# Designing a minibinder for a bacterial YtkA-like protein

This site on a bacterial YtkA-like domain-containing protein poses a problem of mixed chemistry. Its strands and loops set small polar side chains beside aromatic rings and charges, so a binder must cover nonpolar surface while compensating polar groups for the water they lose.

Target sequence: MRMRHFKFKYVLPLIAILFLWSCGDISAPPDSTITINPSSLNIENSLLTTETSTQYYTVSVVDKDGNPVGDVKLSISFIWASPSPYNLVQLYKGDTPVDSPFDATTDEFGAYKFRLDFISGGGYEYTGDLEVRSGAAFAASTLDVTAGTATTP

Starting binder sequence: SEEYRELFETDPQFRAQIITEVDNARLERGLPVVEDQAEEPSFEDFEILLERYRAEVAREAAQ

The two are predicted to dock like this:
């Protein structure tokens, strides 16, 4: 470039703009679709025993043409619909317990796998939602915790 | 089974559904699940899913 003053003037702002675009994770493109598997779940809450119910979830992100959207940021939240439940939900990234919300990144297949542990007890009933966002894309999976039946089959 | 494999390789949403079903089926049987990777299901995993489906159909027929 013949205009050195112009280049020096804009180098720092351009680097800052690139950092803003590159520093954060990339969100899913417009009109992307998020699918949560399972899309709904029922877990029985035992009255008599404390047990951990583990459920694996896989999130899938596809663009408007149905192609997988890899390496994009997801924000994953779990929200109880009822007031303060007595039972606990614990989300995991791999083996690491995480708080809600947490960030994740889709793999080359447009997928992200995580797990949820529900600790039973007291036989109470709850409803909650697992929510996933990326850019303008959003999906929710309902968790319905119901009173357990007798412990005998 | 050839149709299921082709769909698994070409449909990202179907792929994610199957991975989830396999992981939870492995959990129910006390088999290990690789938590930080999306693994392709083995032949044995599809057999487990088929067994669960047959049991579900049998349960519905008994009602």
């Amino acid at each position: 470039m013949r205009m050195r003053h112009f280049k020096f003037k804009y180098v720092l702002p351009l680097i800052a703009i690139l950092f803003l675009w590159s520093c954060g994770d990339i969100s899913a493109p417009p009109d992307s679709t998020i699918t949560i598997n399972p899309s709904s779940l029922n877990i029985e809450n035992s009255l008599l025993t404390t047990e951990t119910s583990t459920q694996y979830y896989t999130v899938s992100v596809v663009d408007k043409d149905g192609n997988p959207v890899g390496d994009v940021k997801l924000s994953i939240s779990f929200i109880w619909a009822s007031p303060s439940p007595y039972n606990l939900v614990q989300l995991y990234k791999g083996d690491t317990p995480v708080d809600s919300p947490f960030d994740a990144t889709t793999d080359e297949f447009g997928a992200y796998k995580f797990r949820l542990d529900f600790i039973s007890g007291g036989g109470y009933e709850y409803t909650g939602d697992l929510e996933v966002r990326s850019g303008a894309a959003f999906a929710a999976s309902t968790l319905d915790v119901t009173a357990g039946t007798a412990t005998t089959p | 089974s050839e149709e299921y494999r082709e769909l698994f390789e070409t449909d990202p949403q179907f792929r994610a559904q199957i991975i989830t079903e396999v992981d939870n089926a492995r959990l129910e049987r006390g088999l290990p699940v690789v938590e930080d990777q999306a693994e392709e299901p083995s032949f044995e995993d599809f057999e487990i899913l088929l067994e669960r489906y047959r049991a579900e159909v049998a349960r519905e027929a008994a009602q």

All structures and outcomes here are computed rather than measured, with each substitution's effect inferred from a predicted interface.

The 63-residue binder lays its second helix across the target's strands, and the following loop reaches target Tyr56 and Lys113. Below, target residues are always marked as such, and all others belong to the binder. Each variant is built on the running best and compared with it.

## 1. Positions 16 and 35

Problem: What happens with glutamine in place of Ala16 and isoleucine in place of Glu35?

Solution: Predicted binding is far weaker, and the start remains the running best. Ala16 originally rests on target Thr58, while Glu35 hydrogen-bonds to target Tyr56. Glutamine may crowd the helix and isoleucine cannot supply that bond, but the variant has no reliable placement to test either idea.

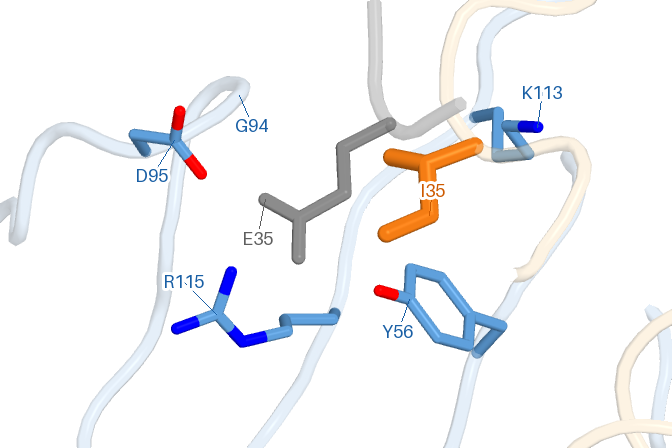
Isoleucine in place of Glu35, overlaid on the earlier pose near target Tyr56 and Asp95, with the old side chain gray, the new one orange and target residues blue. Each close-up shows one of several predicted models, with close polar atoms joined by dashes; a bond that most other predictions lack is treated as absent in the text.

## 2. Positions 16 and 37

Problem: How does the binder fare with threonine in place of Ala16 and glutamate in place of Gln37?

Solution: The pair is expected to hurt badly and is dropped. The binding arrangement becomes uncertain. Branched threonine may not fit where alanine meets target Thr58, although the new charge at loop position 37, which previously grazes target Lys113, could also matter.

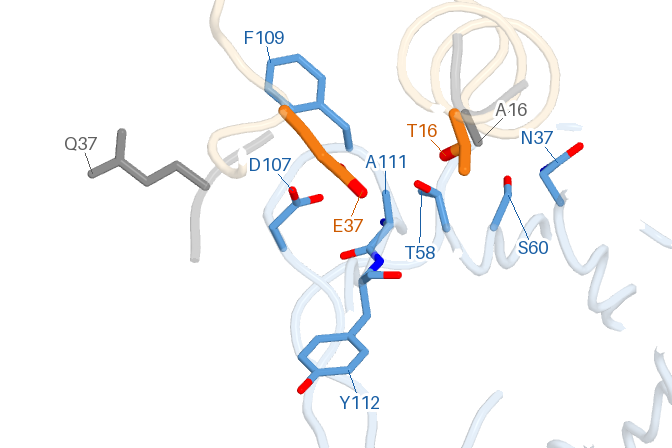
Threonine in place of Ala16 and glutamate in place of Gln37, overlaid on the earlier pose near target Thr58 and Asp107.

## 3. Positions 15 and 35

Problem: What follows from valine in place of Arg15 and asparagine in place of Glu35?

Solution: These substitutions are predicted to impair binding severely, so the start stays. No dependable complex emerges. Shorter side chains may fail to reach target Phe109, which Arg15 lies against, and target Tyr56, the partner of Glu35.

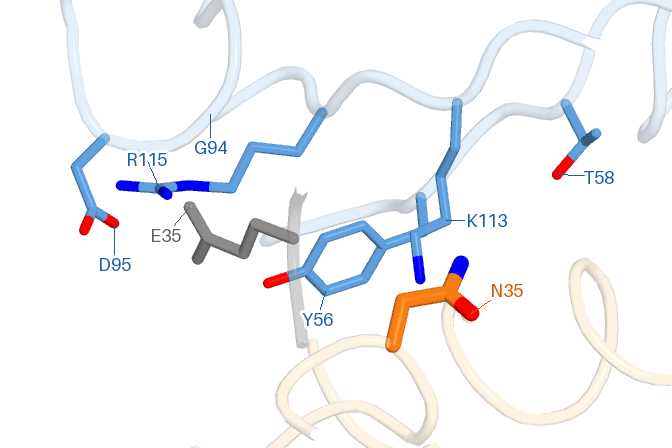
Asparagine in place of Glu35, overlaid on the earlier pose near target Tyr56 and Asp95.

## 4. Positions 33 and 35

Problem: How does the loop respond to alanine in place of Val33 and arginine in place of Glu35?

Solution: Predicted binding is much weaker, and neither is kept. Both original residues touch target Tyr56. Arginine might seem suited to nearby target Asp95, but lost support for the tyrosine could outweigh any attraction. The new contacts are too uncertain to tell.

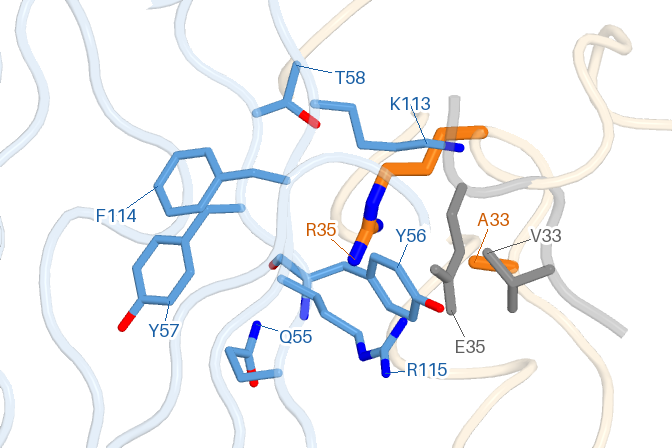
Alanine in place of Val33 and arginine in place of Glu35, overlaid on the earlier pose near target Tyr56 and Arg115.

## 5. Positions 24 and 34

Problem: What is the effect of threonine in place of Asn24 and glutamate in place of Val34?

Solution: Predicted binding is about the same, so the start is retained. Asn24 contacts target Tyr56 and hydrogen-bonds to its backbone, whereas threonine only brushes target Gln55. A new bond from Thr20 to the backbone of target Asn37 may compensate. Position 34 still bonds to target Lys113 through its own backbone.

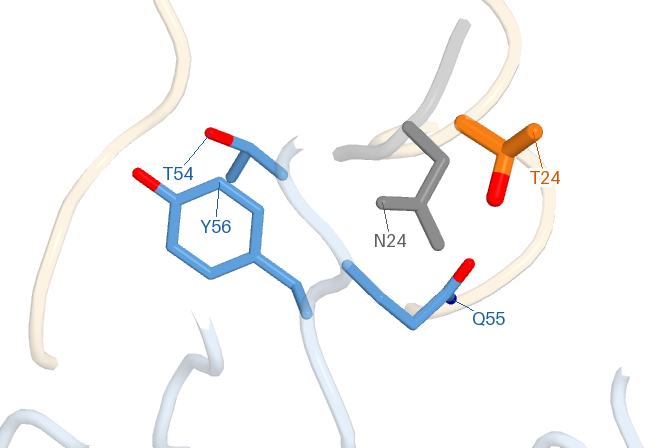
Threonine in place of Asn24, beside target Gln55 and Tyr56.

## 6. Positions 13 and 15

Problem: What comes of isoleucine in place of Gln13 and methionine in place of Arg15?

Solution: Together they are expected to hurt greatly and are discarded. Gln13 hydrogen-bonds to target Thr35 and touches target Val62, while Arg15 meets target Phe109. Losing polar groups here may be costly, but without a trustworthy complex the cause stays open.

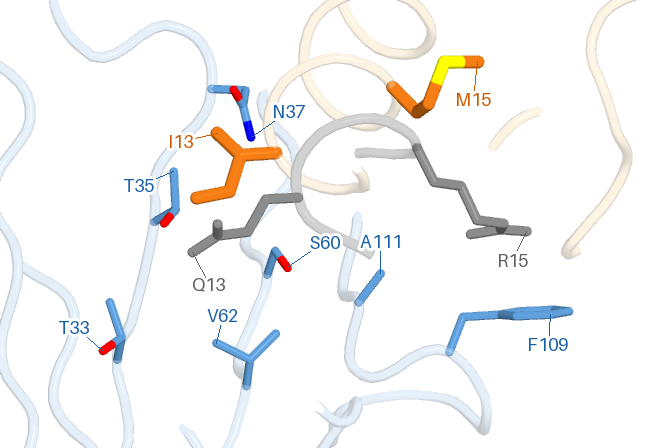
Isoleucine in place of Gln13 and methionine in place of Arg15, overlaid on the earlier pose near target Thr35, Val62 and Phe109.

## 7. Positions 17 and 33

Problem: How do asparagine in place of Gln17 and leucine in place of Val33 perform?

Solution: Far weaker predicted binding rules this variant out. Gln17 only skims target Asn37, and Val33 sits against target Tyr56. Both substitutions preserve chemical character, which suggests that shape matters, though the variant cannot be placed reliably.

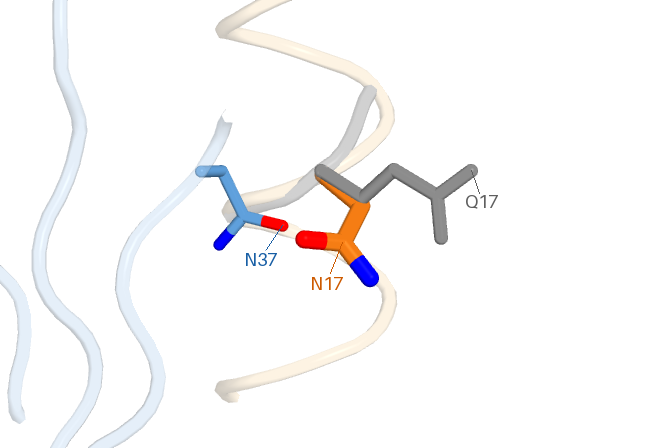
Asparagine in place of Gln17, overlaid on the earlier pose near target Asn37.

## 8. Positions 34 and 56

Problem: What happens with proline in place of Val34 and arginine in place of Glu56?

Solution: Predicted binding is stronger, making this the running best. Proline keeps the backbone hydrogen bond to target Lys113, and binder position 56, in the third helix, has no lasting target contact before or after. Proline may stiffen the loop usefully, but the contacts do not explain the gain.

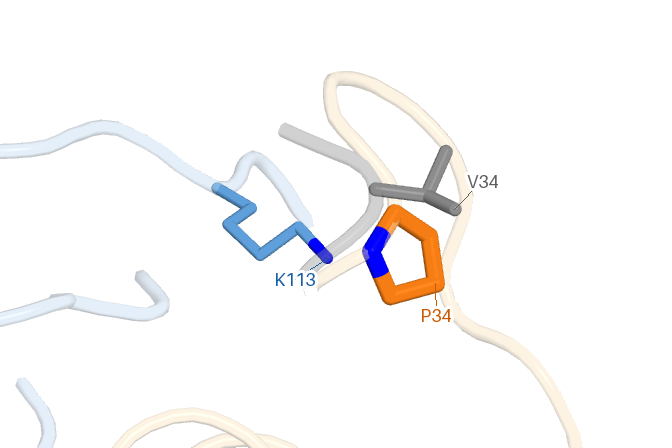
Proline in place of Val34, beside target Lys113.

## 9. Positions 24 and 36

Problem: What results from isoleucine in place of Asn24 and leucine in place of Asp36?

Solution: The pair is predicted to impair binding sharply and is set aside. The modelled placement is doubtful. Isoleucine's side chain cannot replace asparagine's hydrogen bond to the backbone of target Tyr56, and leucine removes a loop charge that lightly touches target Gly94. Either could contribute.

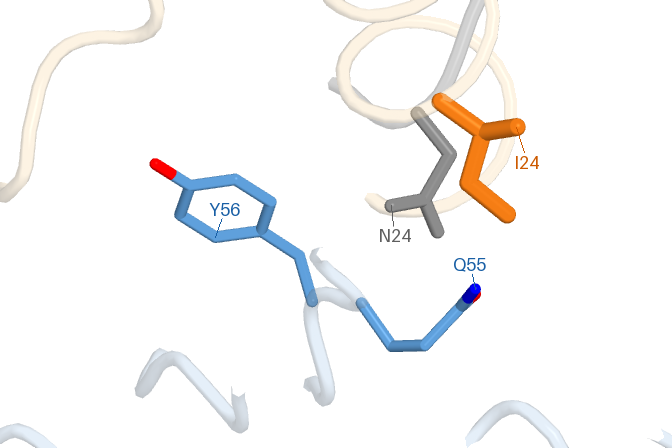
Isoleucine in place of Asn24, near target Gln55 and Tyr56.

## 10. Positions 24 and 43

Problem: How does the binder fare with glutamate in place of Asn24 and aspartate in place of Phe43?

Solution: This combination is expected to help, and both substitutions carry forward. Position 24 shifts its hydrogen bond and packing from target Tyr56 to target Gln55, while Thr20 gains a bond to the backbone of target Asn37. Position 43, in the third helix, makes no steady contact but could contribute indirectly.

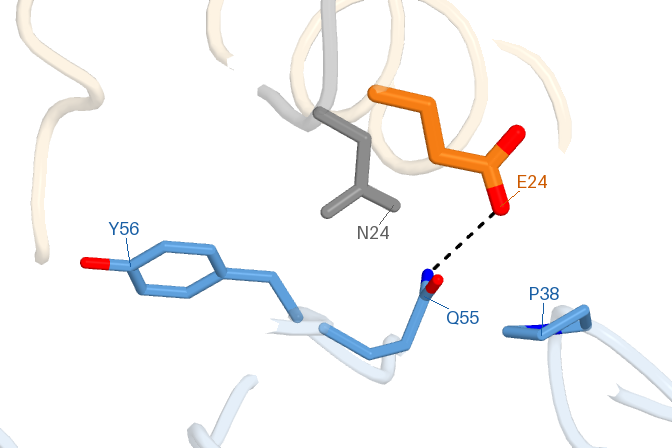
Glutamate in place of Asn24, near target Pro38, Gln55 and Tyr56.

## 11. Positions 24 and 49

Problem: What follows from asparagine in place of Glu24 and alanine in place of Leu49?

Solution: Predicted binding is stronger, and this becomes the running best. Asn24 recovers its contacts with target Tyr56, Thr20 loses its extra bond, and Ala38 meets target Phe109. Position 49 has no persistent contact. Only Asp43 and Ala49 distinguish this design from variant 8, so that third-helix pair appears to help indirectly.

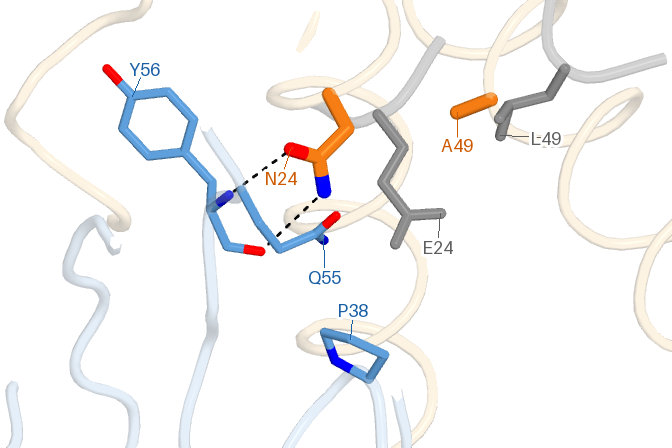
Asparagine in place of Glu24 and alanine in place of Leu49, shown with target Gln55 and Tyr56.

## 12. Positions 27 and 38

Problem: What is the effect of phenylalanine in place of Leu27 and lysine in place of Ala38?

Solution: They are predicted to improve binding, and both join the running best. Like leucine, phenylalanine lies against target Thr54 and Tyr56, but its ring may cover them better. Position 38 leaves target Phe109, which Gln37 now touches. Target Lys113 loses packing from Asp23 but gains it from Ile19, along with a hydrogen bond from the backbone of Asp36. Either substitution could drive these shifts.

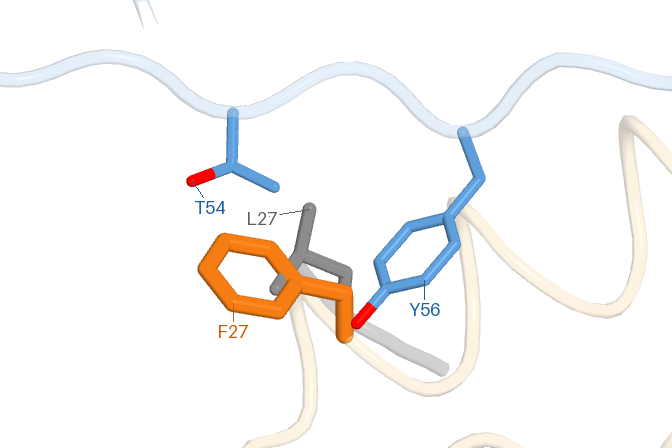
Phenylalanine in place of Leu27, beside target Thr54 and Tyr56.

## 13. Positions 23 and 24

Problem: What comes of leucine in place of Asp23 and glutamate in place of Asn24?

Solution: Predicted binding is far weaker, so neither is adopted. No convincing complex forms in the prediction. Glutamate at position 24 is tolerated in variant 10, which casts suspicion on losing the salt bridge between Asp23 and target Lys113.

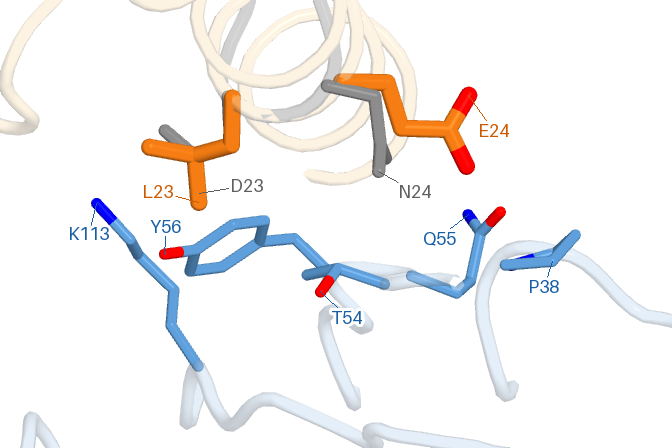
Leucine in place of Asp23 and glutamate in place of Asn24, overlaid on the earlier pose near target Tyr56 and Lys113.

## 14. Positions 16 and 24

Problem: How do leucine in place of Ala16 and threonine in place of Asn24 perform?

Solution: They are expected to hurt severely, leaving the running best unchanged. Threonine hydrogen-bonds to target Gln55 and the backbone of target Tyr56. Leucine, however, only grazes target Thr58, where alanine nestles, and Pro12 and Gln13 lose their packing against target Val62. The extra bulk plausibly lifts this end of the helix.

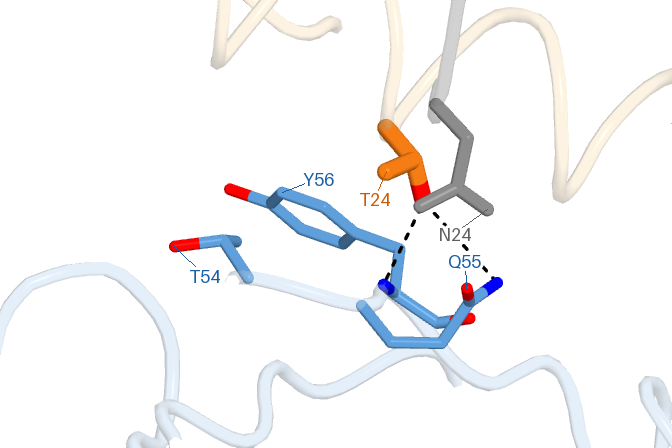
Threonine in place of Asn24, near target Thr54, Gln55 and Tyr56.

## 15. Positions 23 and 27

Problem: What happens with glutamate in place of Asp23 and leucine in place of Phe27?

Solution: Predicted binding is much weaker, and the pair is dropped. Glutamate keeps the salt bridge, and leucine still touches target Thr54 and Tyr56. Yet Ile19 and Asp36 lose hold of target Lys113, and Glu35 approaches the like charge of target Asp95. The longer acid, the missing ring or both may unsettle the loop.

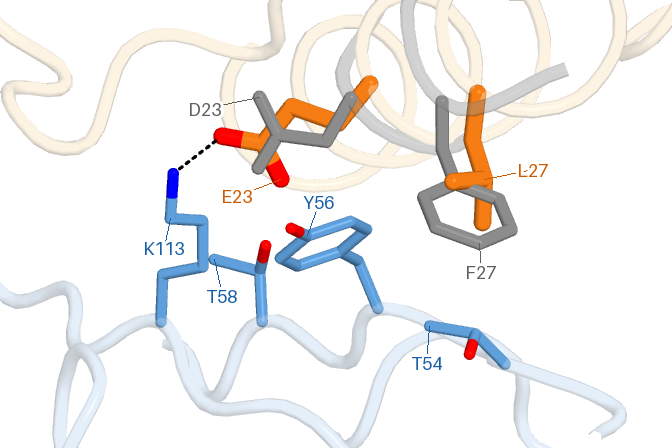
Glutamate in place of Asp23 and leucine in place of Phe27, near target Thr54, Tyr56 and Lys113.

## 16. Positions 35 and 37

Problem: What results from leucine in place of Glu35 and methionine in place of Gln37?

Solution: Predicted binding is essentially unchanged, so the running best stands. Leucine preserves contact with target Gly94. Methionine trades glutamine's hydrogen bond to target Asp107 and contact with target Phe109 for packing against target Thr58, Ala111, Tyr112 and Lys113. Gains and losses may cancel.

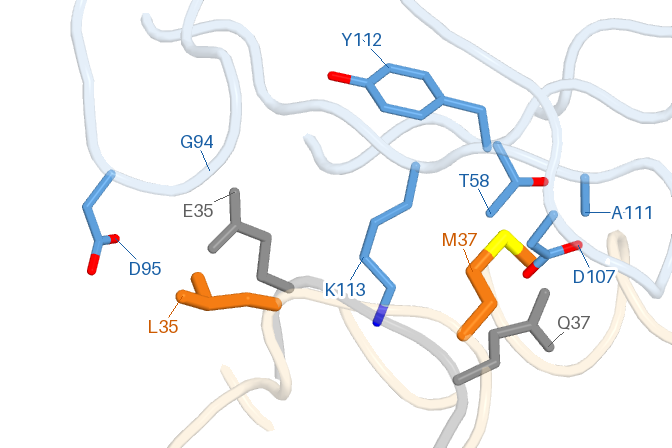
Leucine in place of Glu35 and methionine in place of Gln37, near target Gly94, Ala111 and Lys113.

## What this target wants

Variant 12 is the overall best, with far stronger predicted binding than the start. It carries Phe27, Pro34, Lys38, Asp43, Ala49 and Arg56.

Final binder sequence: SEEYRELFETDPQFRAQIITEVDNARFERGLPVPEDQKEEPSDEDFEIALERYRARVAREAAQ

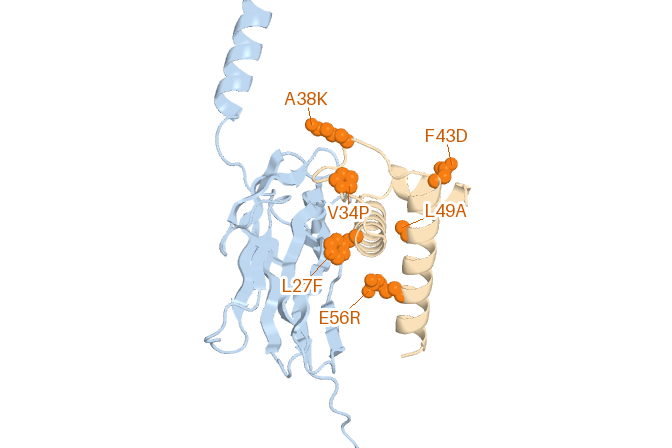
The final complex, with the target pale blue, the binder pale orange and side chains that differ from the start as orange spheres.

Because substitutions come in pairs, single-position preferences are inferences. Along the helix, the predictions favor small Ala16 and hydrogen-bonding Thr20 at target Thr58, short acidic Asp23 at target Lys113, and polar Asn24 and aromatic Phe27 at target Tyr56. Pro12 and Gln13 cover target Val62, while long Arg15 reaches target Phe109.

In the loop, they favor Val33 against target Tyr56 and backbone bonds from Pro34 and Asp36 to target Lys113. Positions 35 and 37 can accept nonpolar side chains together in the best design. The predictions argue against enlarging position 16, making positions 23 or 24 nonpolar, and assuming that a chemically similar substitution is harmless.